User: Which surface of the target does this antibody Fv cover? The target is a RelE/ParE family toxin from Yokenella regensburgei.

Target: MMKYLSFIETPLFSRDRHSVMEEDEFQELQSYLLEHHEHGYVIAGTGGCQKIRWSRRNVAGKRGGIRVIYYVRLCSEKIYLLMVYPKNVKDDLTEKEKQAIAKVIHTLR

Starting Fv: VH: QVQLVQSGAEVKKPGSSVKVSCKASGGSFSRYTISWVRQAPGQGLEWMGGIFPFVDGTNYAQKFQGRVTITADESTSTAYMELSSLRSEDTAVYYCARERLRLYSNRLDYWGRGTLVTVSS VL: DIQMTQSPSTLSASVGDRVTITCRASEGILDQLAWYQQKPGKAPKLLIYKADTLQSGVPSRFSGSRSGTEFTLTISSLQPDDFATYYCQQLLKTPKTFGGGTKVEIK

A model of the two together, with the target as the first chain:
């Protein structure tokens, strides 16, 4: 029987999302994740978090690249939206950030 | 402006089925969930299930699994809830509700007015 | 299923009183809790979502808080329009269960 997933935002994600994408674009991102969440890059040391790259709408070509960090827990029917940021602000998560995420993910398992 | 218009009250006999409609206006129908919630006279609210037309997916409360079918028709922006094998304890007001943010299901901020279904001999 | 235990079931209060309603989840639900107000013959109206976020258009005398699995709706100074039944709902896991309700009556 087919079920649908729903989203949970961390306070950090909620705060930062408004500065990096418009509401309509966020809905497109959510639609993409509903169908394609398994295509994200698994981030080592986080207990299974994934990262995708997202190109902002209304910006010509590939300008405005964004990174989205998320975690999928199918048994609870959830996609956790953990972090979002422009690539020109941050390249990769620090080891401290990876450890903090791993602790959060452990409590969600 | 988002509006949820439900079908009218119905009186049913035990053992029969009822199908309640919920027509949404204003917005992209496929990009939000519609939940069904019922309330028996003098009782609390009970979540029955929901549908997300974008992925053609449904989630049901186990209590109603096998008796309830939730469907949607995107061409008419209408969701349907069908409850079969009706009993007197199924007498209730049936609400449809949706989230204002189309892909969240962390709140129900638009509600239909409810459809009274009375099951009596 | 996650049980939502709401207390008290009935509360008598006067205009101007501070009213507190509690909802306890049988397991962790993070901040995935909403509060609704319902008047007789009407559909529920959303007040608060994500435990403490006030819905647009809802008076600031309403507030929500969370401590672990215990959630509280507070009305800082009860108004005549606030006599109603209040429900919490968890939205983390299917089924999206409601609390049993709290009827706030005039004293």
């Amino acid at each position: 029987m087919m079920k649908y997933l729903s989203f949970i935002e961390t306070p950090l994600f909620s705060r930062d999302r408004h500065s990096v994408m418009e509401e309509d674009e966020f809905q497109e991102l959510q639609s993409y994740l509903l169908e394609h969440h398994e295509h994200g890059y698994v981030i080592a040391g986080t207990g299974g978090c994934q990262k995708i790259r997202w190109s902002r709408r209304n910006v010509a070509g590939k300008r405005g690249g964004i990174r989205v960090i998320y975690y999928v827990r199918l048994c609870s029917e959830k996609i956790y939206l953990l972090m979002v940021y422009p690539k020109n602000v941050k390249d990769d998560l620090t080891e401290k950030e990876k450890q903090a995420i791993a602790k959060v993910i452990h409590t969600l398992r | 402006q988002v509006q949820l218009v439900q079908s009218g009250a119905e009186v049913k006999k035990p053992g029969s089925s009822v199908k309640v409609s919920c027509k949404a206006s204003g917005g992209s129908f496929s990009r939000y969930t519609i939940s069904w919630v019922r309330q028996a006279p003098g009782q609390g609210l009970e979540w029955m299930g929901g549908i997300f037309p974008f992925v053609d997916g449904t989630n049901y409360a186990q209590k109603f699994q096998g008796r309830v079918t939730i469907t949607a028709d995107e061409s008419t922006s209408t969701a349907y809830m069908e409850l079969s094998s009706l009993r007197s304890e199924d007498t209730a007001v049936y609400y449809c509700a949706r989230e204002r943010l189309r892909l969240y299901s962390n709140r129900l901020d638009y509600w239909g007015r409810g459809t009274l279904v009375t099951v009596s001999s | 299923d996650i049980q939502m235990t709401q207390s008290p079931s009935t509360l008598s209060a006067s205009v101007g009183d501070r009213v507190t309603i509690t909802c306890r989840a049988s397991e962790g639900i993070l901040d995935q809790l909403a509060w609704y107000q319902q008047k007789p013959g009407k559909a529920p109206k959303l007040l608060i979502y994500k435990a403490d976020t006030l819905q647009s258009g809802v008076p600031s005398r309403f507030s929500g808080s969370r401590s672990g699995t215990e959630f509280t709706l507070t009305i800082s100074s009860l108004q005549p329009d606030d006599f109603a039944t209040y429900y919490c709902q968890q939205l983390l896991k299917t089924p999206k269960t409601f609390g049993g309700g709290t009827k706030v009556e005039i004293k």

Model: It covers the N-terminal loop and the strand that follows, a helix face around Q30 to E35, and the strand carrying E77 and K78. The heavy chain takes most of the N-terminal stretch and the helix, while the light chain meets E77 and K78. H: and L: mark heavy and light chain residues, target residues have no prefix, and numbering is sequential along each chain. All structures and outcomes here are computed, not measured, so real binding may differ.

User: What does H:L101F do in CDR-H3?

Model: Predicted affinity increases, and this becomes the current lead. Neither side chain holds a steady target contact, so the benefit may be indirect. Elsewhere, H:V55 now packs against Y4, H:N59 against K3 and L:L30 against Y80, while H:Y60 leaves M1 and H:Y104 leaves F26.

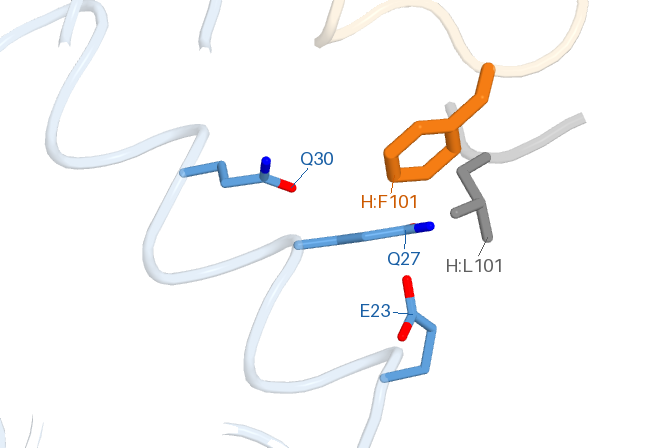
H:L101F near E23, Q27 and Q30, with the old side chain gray, the new one orange and target residues blue. Dashes in these pictures mark polar contacts in a single prediction; some don't hold up in repeat predictions, and the text doesn't count them.

User: And H:L103P, in the same loop?

Model: It ranks worse, so the leucine stays. H:L103 lies against F7 and Q30 and forms a backbone-to-backbone hydrogen bond with F7. The proline variant binds in a different modelled pose, touching Q27 and Q30, and losing the hold on F7 is a plausible cost.

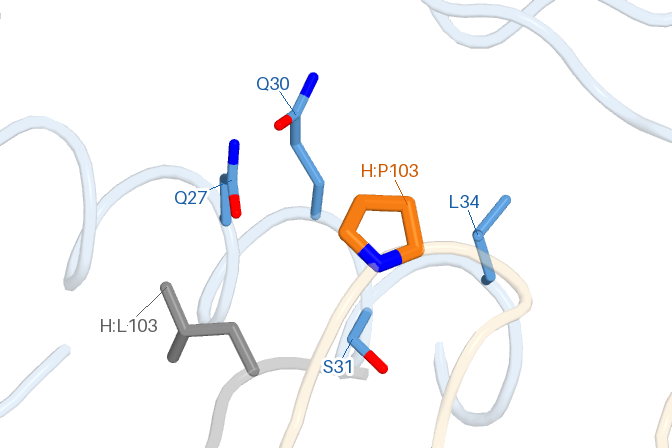
H:L103P near Q27, Q30 and L34, with the old binder laid onto the new pose.

User: What about H:F52M/H:N59Y/H:S105W, across CDR-H2 and CDR-H3?

Model: This is a far poorer predicted binder, with no reliable pose. In the current lead, H:F52 packs against Y4 and L34, H:N59 rests on K3 and Y4 and hydrogen-bonds to the Y4 backbone, and H:S105 grazes Y4, S6 and K78. The new aromatic rings may crowd the area around Y4, but no single substitution can be blamed.

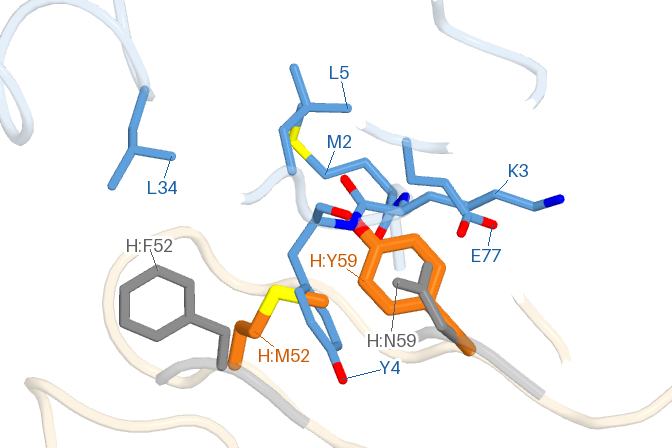
H:N59Y and H:F52M near K3, Y4 and L34, with the variant laid onto the earlier pose.

User: How does H:F54S fare in CDR-H2?

Model: Predicted affinity decreases sharply, and the complex cannot be placed with confidence. The phenylalanine lies across S31, L34 and E35 on the helix. A small polar serine probably leaves that surface uncovered.

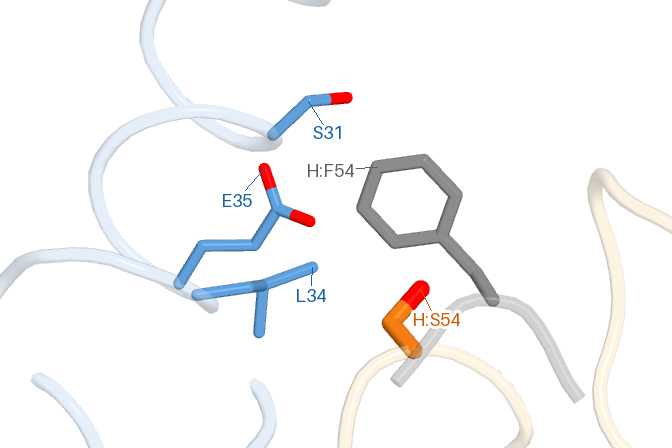
H:F54S near S31, L34 and E35, with the variant laid onto the earlier pose.

User: What happens with H:E99R, at the base of CDR-H3?

Model: The modelled interaction gets much weaker, and no dependable pose emerges. H:E99 has no steady target contact, so the contacts do not explain this. Reversing the charge might disturb the loop or place an unwelcome positive charge near K78.

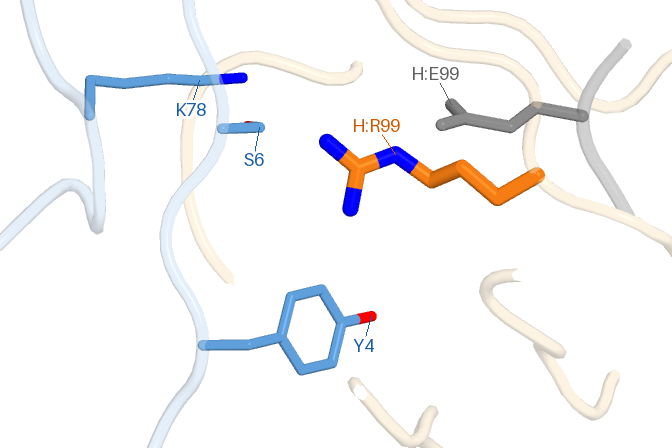
H:E99R near Y4, S6 and K78, with the variant laid onto the earlier pose.

User: And H:I51P/H:F52L/H:Y104W, in CDR-H2 and CDR-H3?

Model: The combination ranks far worse and leaves the pose uncertain. In the current lead, H:I51 only brushes Y4, H:F52 contacts Y4 and L34, and H:Y104 packs against F7 and E9 while hydrogen-bonding to E9 and Q30. Proline could distort CDR-H2 and tryptophan lacks the tyrosine hydroxyl, but this trial cannot separate the effects.

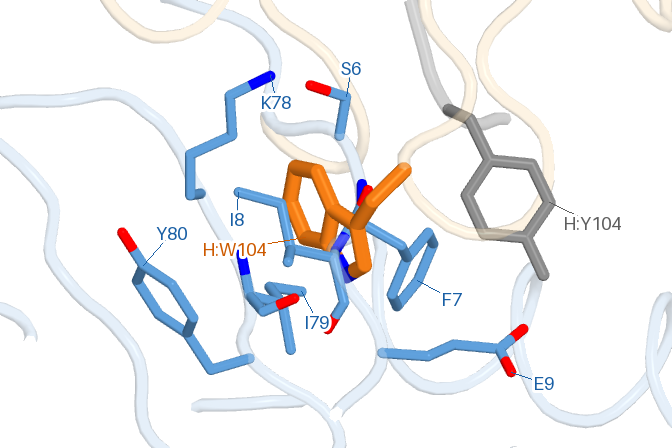
H:Y104W near F7, I8 and E9, with the variant laid onto the earlier pose.

User: What does H:F52L do alone?

Model: It gives a better predicted binder and is carried forward. Leucine keeps the contact with Y4 but gives up L34, and H:V55 also leaves Y4. Lost contacts do not explain a gain, though a smaller hydrophobic side chain may fit Y4 more comfortably. The previous trial's drop therefore probably involves the other substitutions.

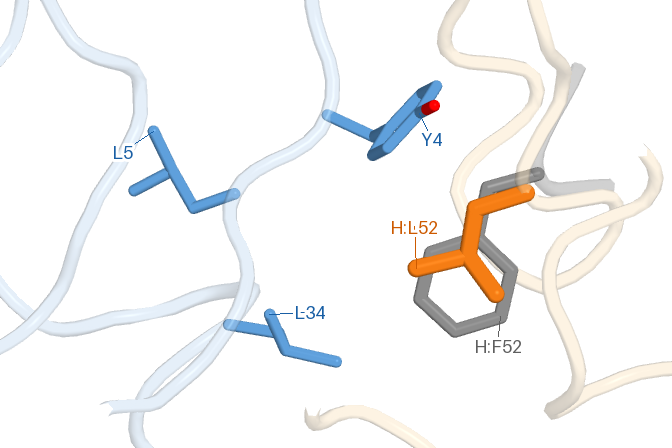
H:F52L beside Y4, L5 and L34.

User: How about L:K93R in CDR-L3?

Model: The ranking is essentially unchanged, and the lysine stays. Both side chains rest against S76 and hold a positive charge close to R73, so any repulsion presumably persists.

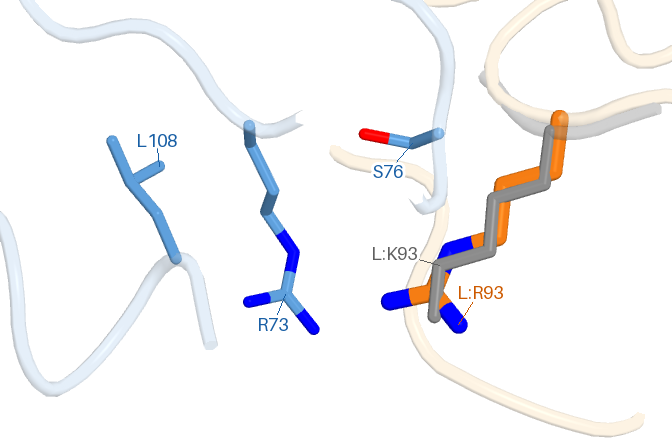
L:K93R near R73, S76 and L108.

User: And its neighbor, L:T94N?

Model: Predicted affinity decreases. Asparagine hydrogen-bonds to E77 as threonine does. Elsewhere, H:R102 gains a salt bridge with E23 and H:Y104 regains F26, while H:N59 loses its packing against E77. These mixed changes give no clear cause, and the threonine is retained.

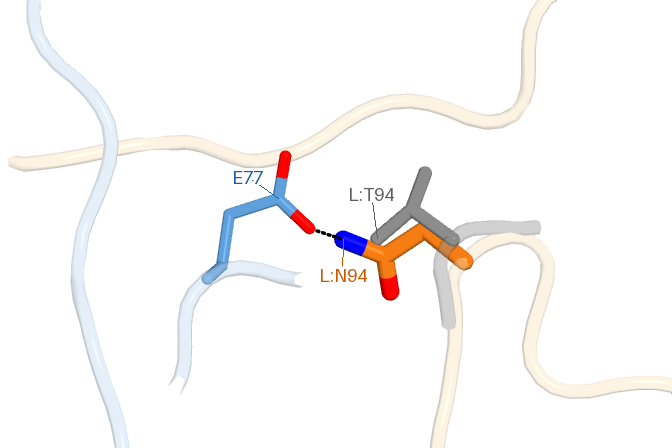
L:T94N beside E77.

User: What does H:L52Y do in CDR-H2?

Model: The modelled interaction gets weaker. Tyrosine touches both Y4 and L34, whereas leucine touches only Y4. Phenylalanine has the same reach and also ranks below leucine, which suggests that an aromatic ring fits less well here despite its wider contact.

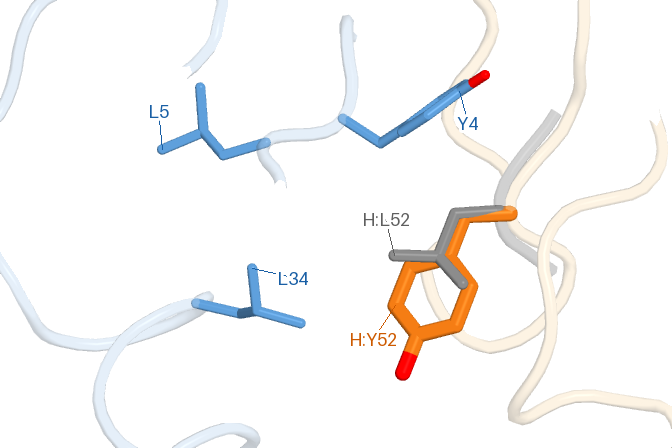
H:L52Y beside Y4, L5 and L34.

User: What about H:G57T, further along that loop?

Model: It ranks far worse, with no trustworthy pose. The glycine skims M2, K3 and Y4, right beside the backbone hydrogen bond between H:T58 and M2. A branched side chain may obstruct this close approach or disfavor a backbone shape that glycine allows.

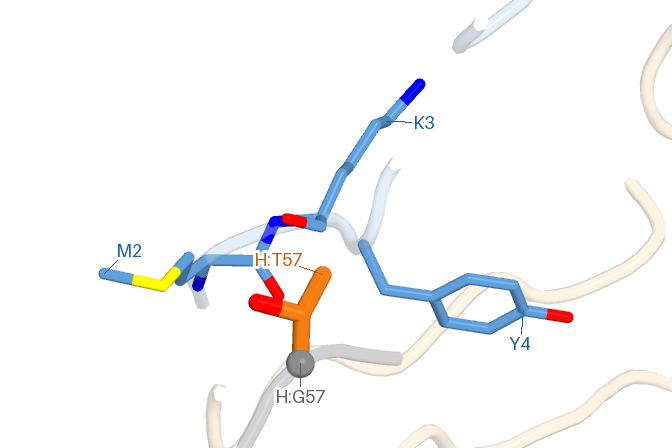
H:G57T near M2, K3 and Y4, with the variant laid onto the earlier pose.

User: And H:T33G in CDR-H1?

Model: Predicted affinity decreases steeply, and the binding position becomes uncertain. H:T33 packs against Y4, as H:L52 and H:N59 do. Removing its side chain probably opens a gap in the cradle around that tyrosine.

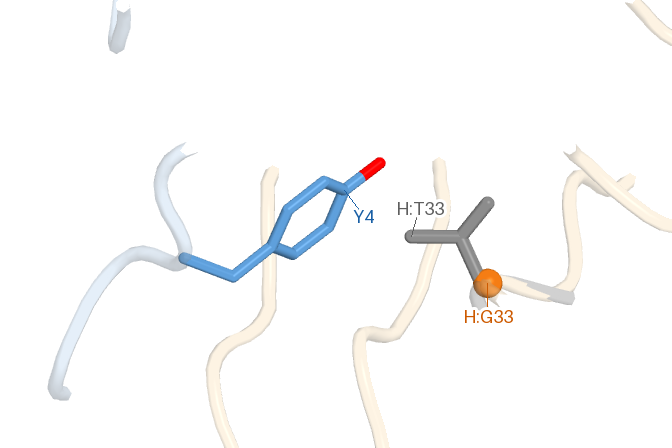
H:T33G beside Y4, with the variant laid onto the earlier pose.

User: How does H:L52Q fare in CDR-H2?

Model: The result is a much poorer predicted binder without a convincing pose. Glutamine is close to leucine in size but brings a polar amide to the contact with Y4. Together with the aromatic variants, this suggests the position prefers a moderately sized, nonpolar side chain.

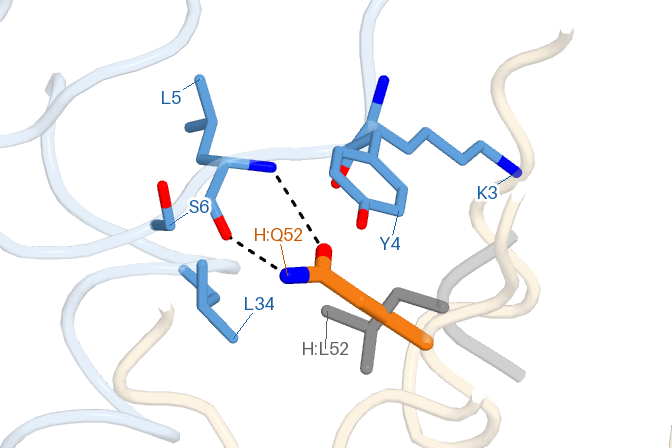
H:L52Q near Y4, L5 and L34.

User: What happens with H:R102P/H:L103P/H:Y104G in CDR-H3?

Model: The modelled interaction gets stronger, making this the current lead. H:R102 packs against and hydrogen-bonds to Q27, whereas H:P102 lies on F7 and Q30. H:P103 keeps the leucine's contacts with F7 and L34 and its backbone hydrogen bond with F7, trading Q30 for S6. H:G104 only grazes S6 and F7, giving up the tyrosine's hydrogen bonds to E9 and Q30.

Elsewhere, H:F101 settles against Q27, H:V55 against L34, and H:R31 hydrogen-bonds to the Q27 backbone. H:N59 leaves E77, L:L91 loses its backbone hydrogen bond to K78, and L:K93 no longer sits near R73. The prolines may stiffen a shape that fits between strand and helix, with glycine allowing the turn. Since H:L103P alone ranks worse in an earlier background, the credit belongs to the set.

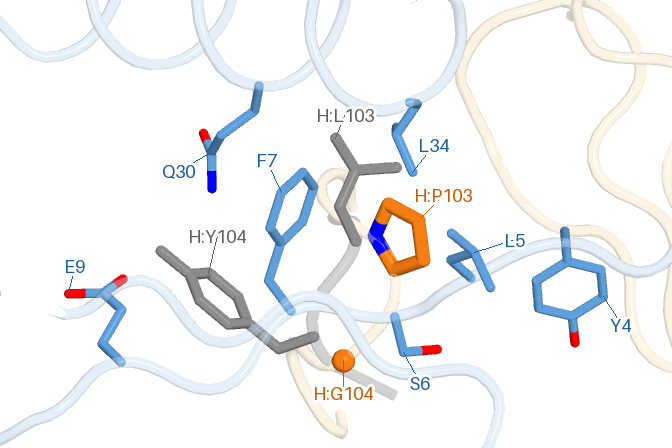
H:L103P and H:Y104G near S6, F7, E9 and L34.

User: What about H:R100K, in the same loop?

Model: It ranks worse, so arginine remains. Neither residue steadily touches the target, yet the hydrogen bond from H:R31 to the Q27 backbone disappears. Arginine may help organize the heavy chain loops in a way lysine cannot.

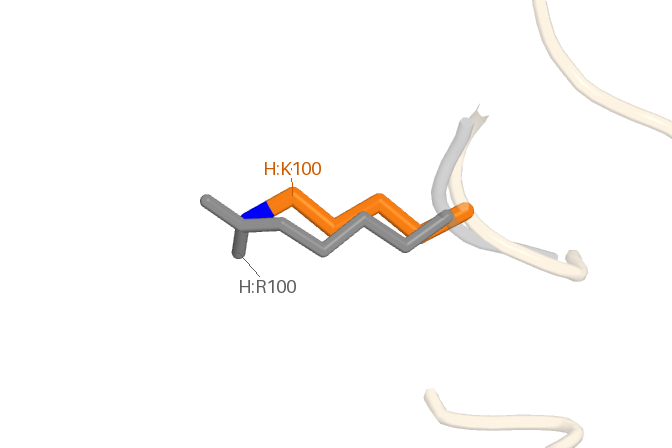
H:R100K, with no target residue close enough to be drawn.

User: And H:F101Y, next to it?

Model: Predicted affinity decreases greatly. In the current lead, H:F101 packs against Q27, Q30, S31 and L34, while tyrosine makes no steady contact and the pose shifts. H:P102 also loses its packing on F7, H:P103 on S6, and H:R31 its bond to the Q27 backbone. The added hydroxyl probably has no room against the helix.

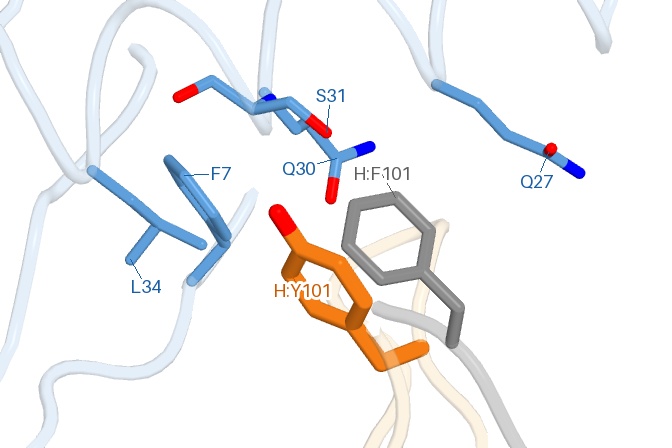
H:F101Y near Q27, Q30, S31 and L34.

User: How does H:F54W/H:F101R/H:P102I fare, across CDR-H2 and CDR-H3?

Model: The modelled interaction gets far weaker, and no reliable pose is found. Both phenylalanines cover S31 and L34, H:F101 also meets Q27 and Q30, and H:P102 contacts F7 and Q30. Extra bulk, a charge against the helix or a looser loop could each contribute.

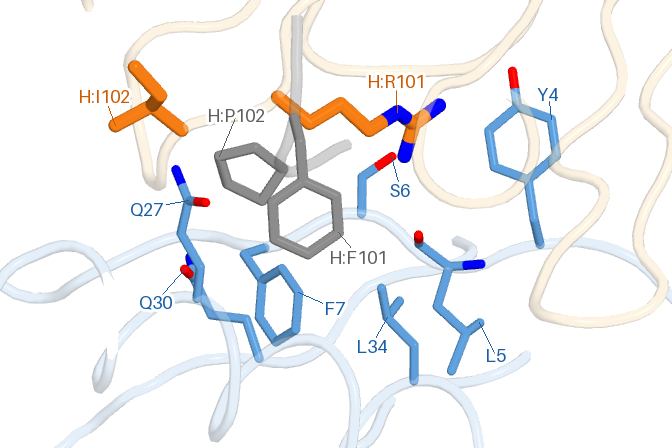
H:F101R and H:P102I near F7, Q27, Q30 and L34, with the variant laid onto the earlier pose.

User: And H:L52K/H:G57W/H:P103V, in those same loops?

Model: This is a far poorer predicted binder, and its pose is unresolved. H:L52 now packs against Y4 and L34, H:G57 skims M2 to Y4, and H:P103 contacts S6, F7 and L34, with its backbone bonded to F7. The lysine and tryptophan echo the earlier trouble with polarity at H:52 and bulk at H:57, although individual effects remain unknown.

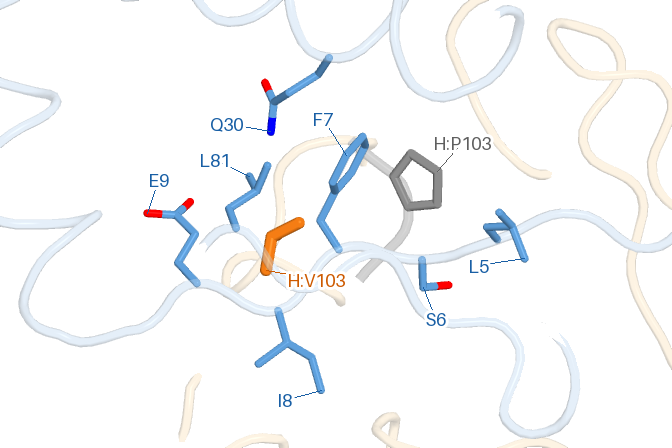
H:P103V near S6, F7 and Q30, with the variant laid onto the earlier pose.

User: Which design comes out best overall?

Model: The one carrying H:F52L/H:L101F/H:R102P/H:L103P/H:Y104G. It ranks far better than the start, and its predicted interface is confident.

Final Fv: VH: QVQLVQSGAEVKKPGSSVKVSCKASGGSFSRYTISWVRQAPGQGLEWMGGILPFVDGTNYAQKFQGRVTITADESTSTAYMELSSLRSEDTAVYYCARERFPPGSNRLDYWGRGTLVTVSS VL: DIQMTQSPSTLSASVGDRVTITCRASEGILDQLAWYQQKPGKAPKLLIYKADTLQSGVPSRFSGSRSGTEFTLTISSLQPDDFATYYCQQLLKTPKTFGGGTKVEIK

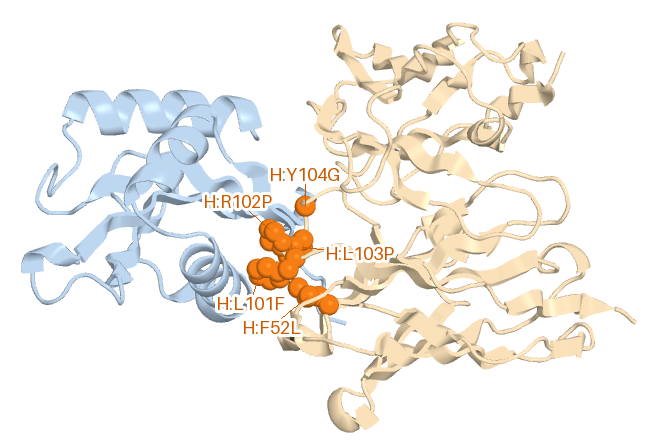
The whole final complex, with the target pale blue, the binder pale orange and the side chains that differ from the start as orange spheres.

User: So what does this target want from a binder?

Model: The predictions favor close, largely nonpolar packing around Y4, F7 and the helix face bearing L34. At Y4, they favor threonine at H:33 and leucine at H:52, with glycine at H:57 beside the backbone hydrogen bonds that H:T58 and H:N59 make to M2 and Y4. On the helix, they favor phenylalanine at H:54 and H:101, with H:R31 adding hydrogen bonds to Q27 and S31. Against F7, they favor proline, proline and glycine at H:102 to H:104 as a unit that preserves the backbone hydrogen bond. The light chain adds L:L30 on I8 and hydrogen bonds from L:T94 to E77 and the L:L92 backbone to K78.

The predictions disfavor aromatic or polar side chains at H:52, added bulk at H:57, shrinking H:33 or H:54, a hydroxyl on H:F101 and asparagine at L:94. They also favor keeping H:E99 and H:R100, which appear to matter without steadily touching the target.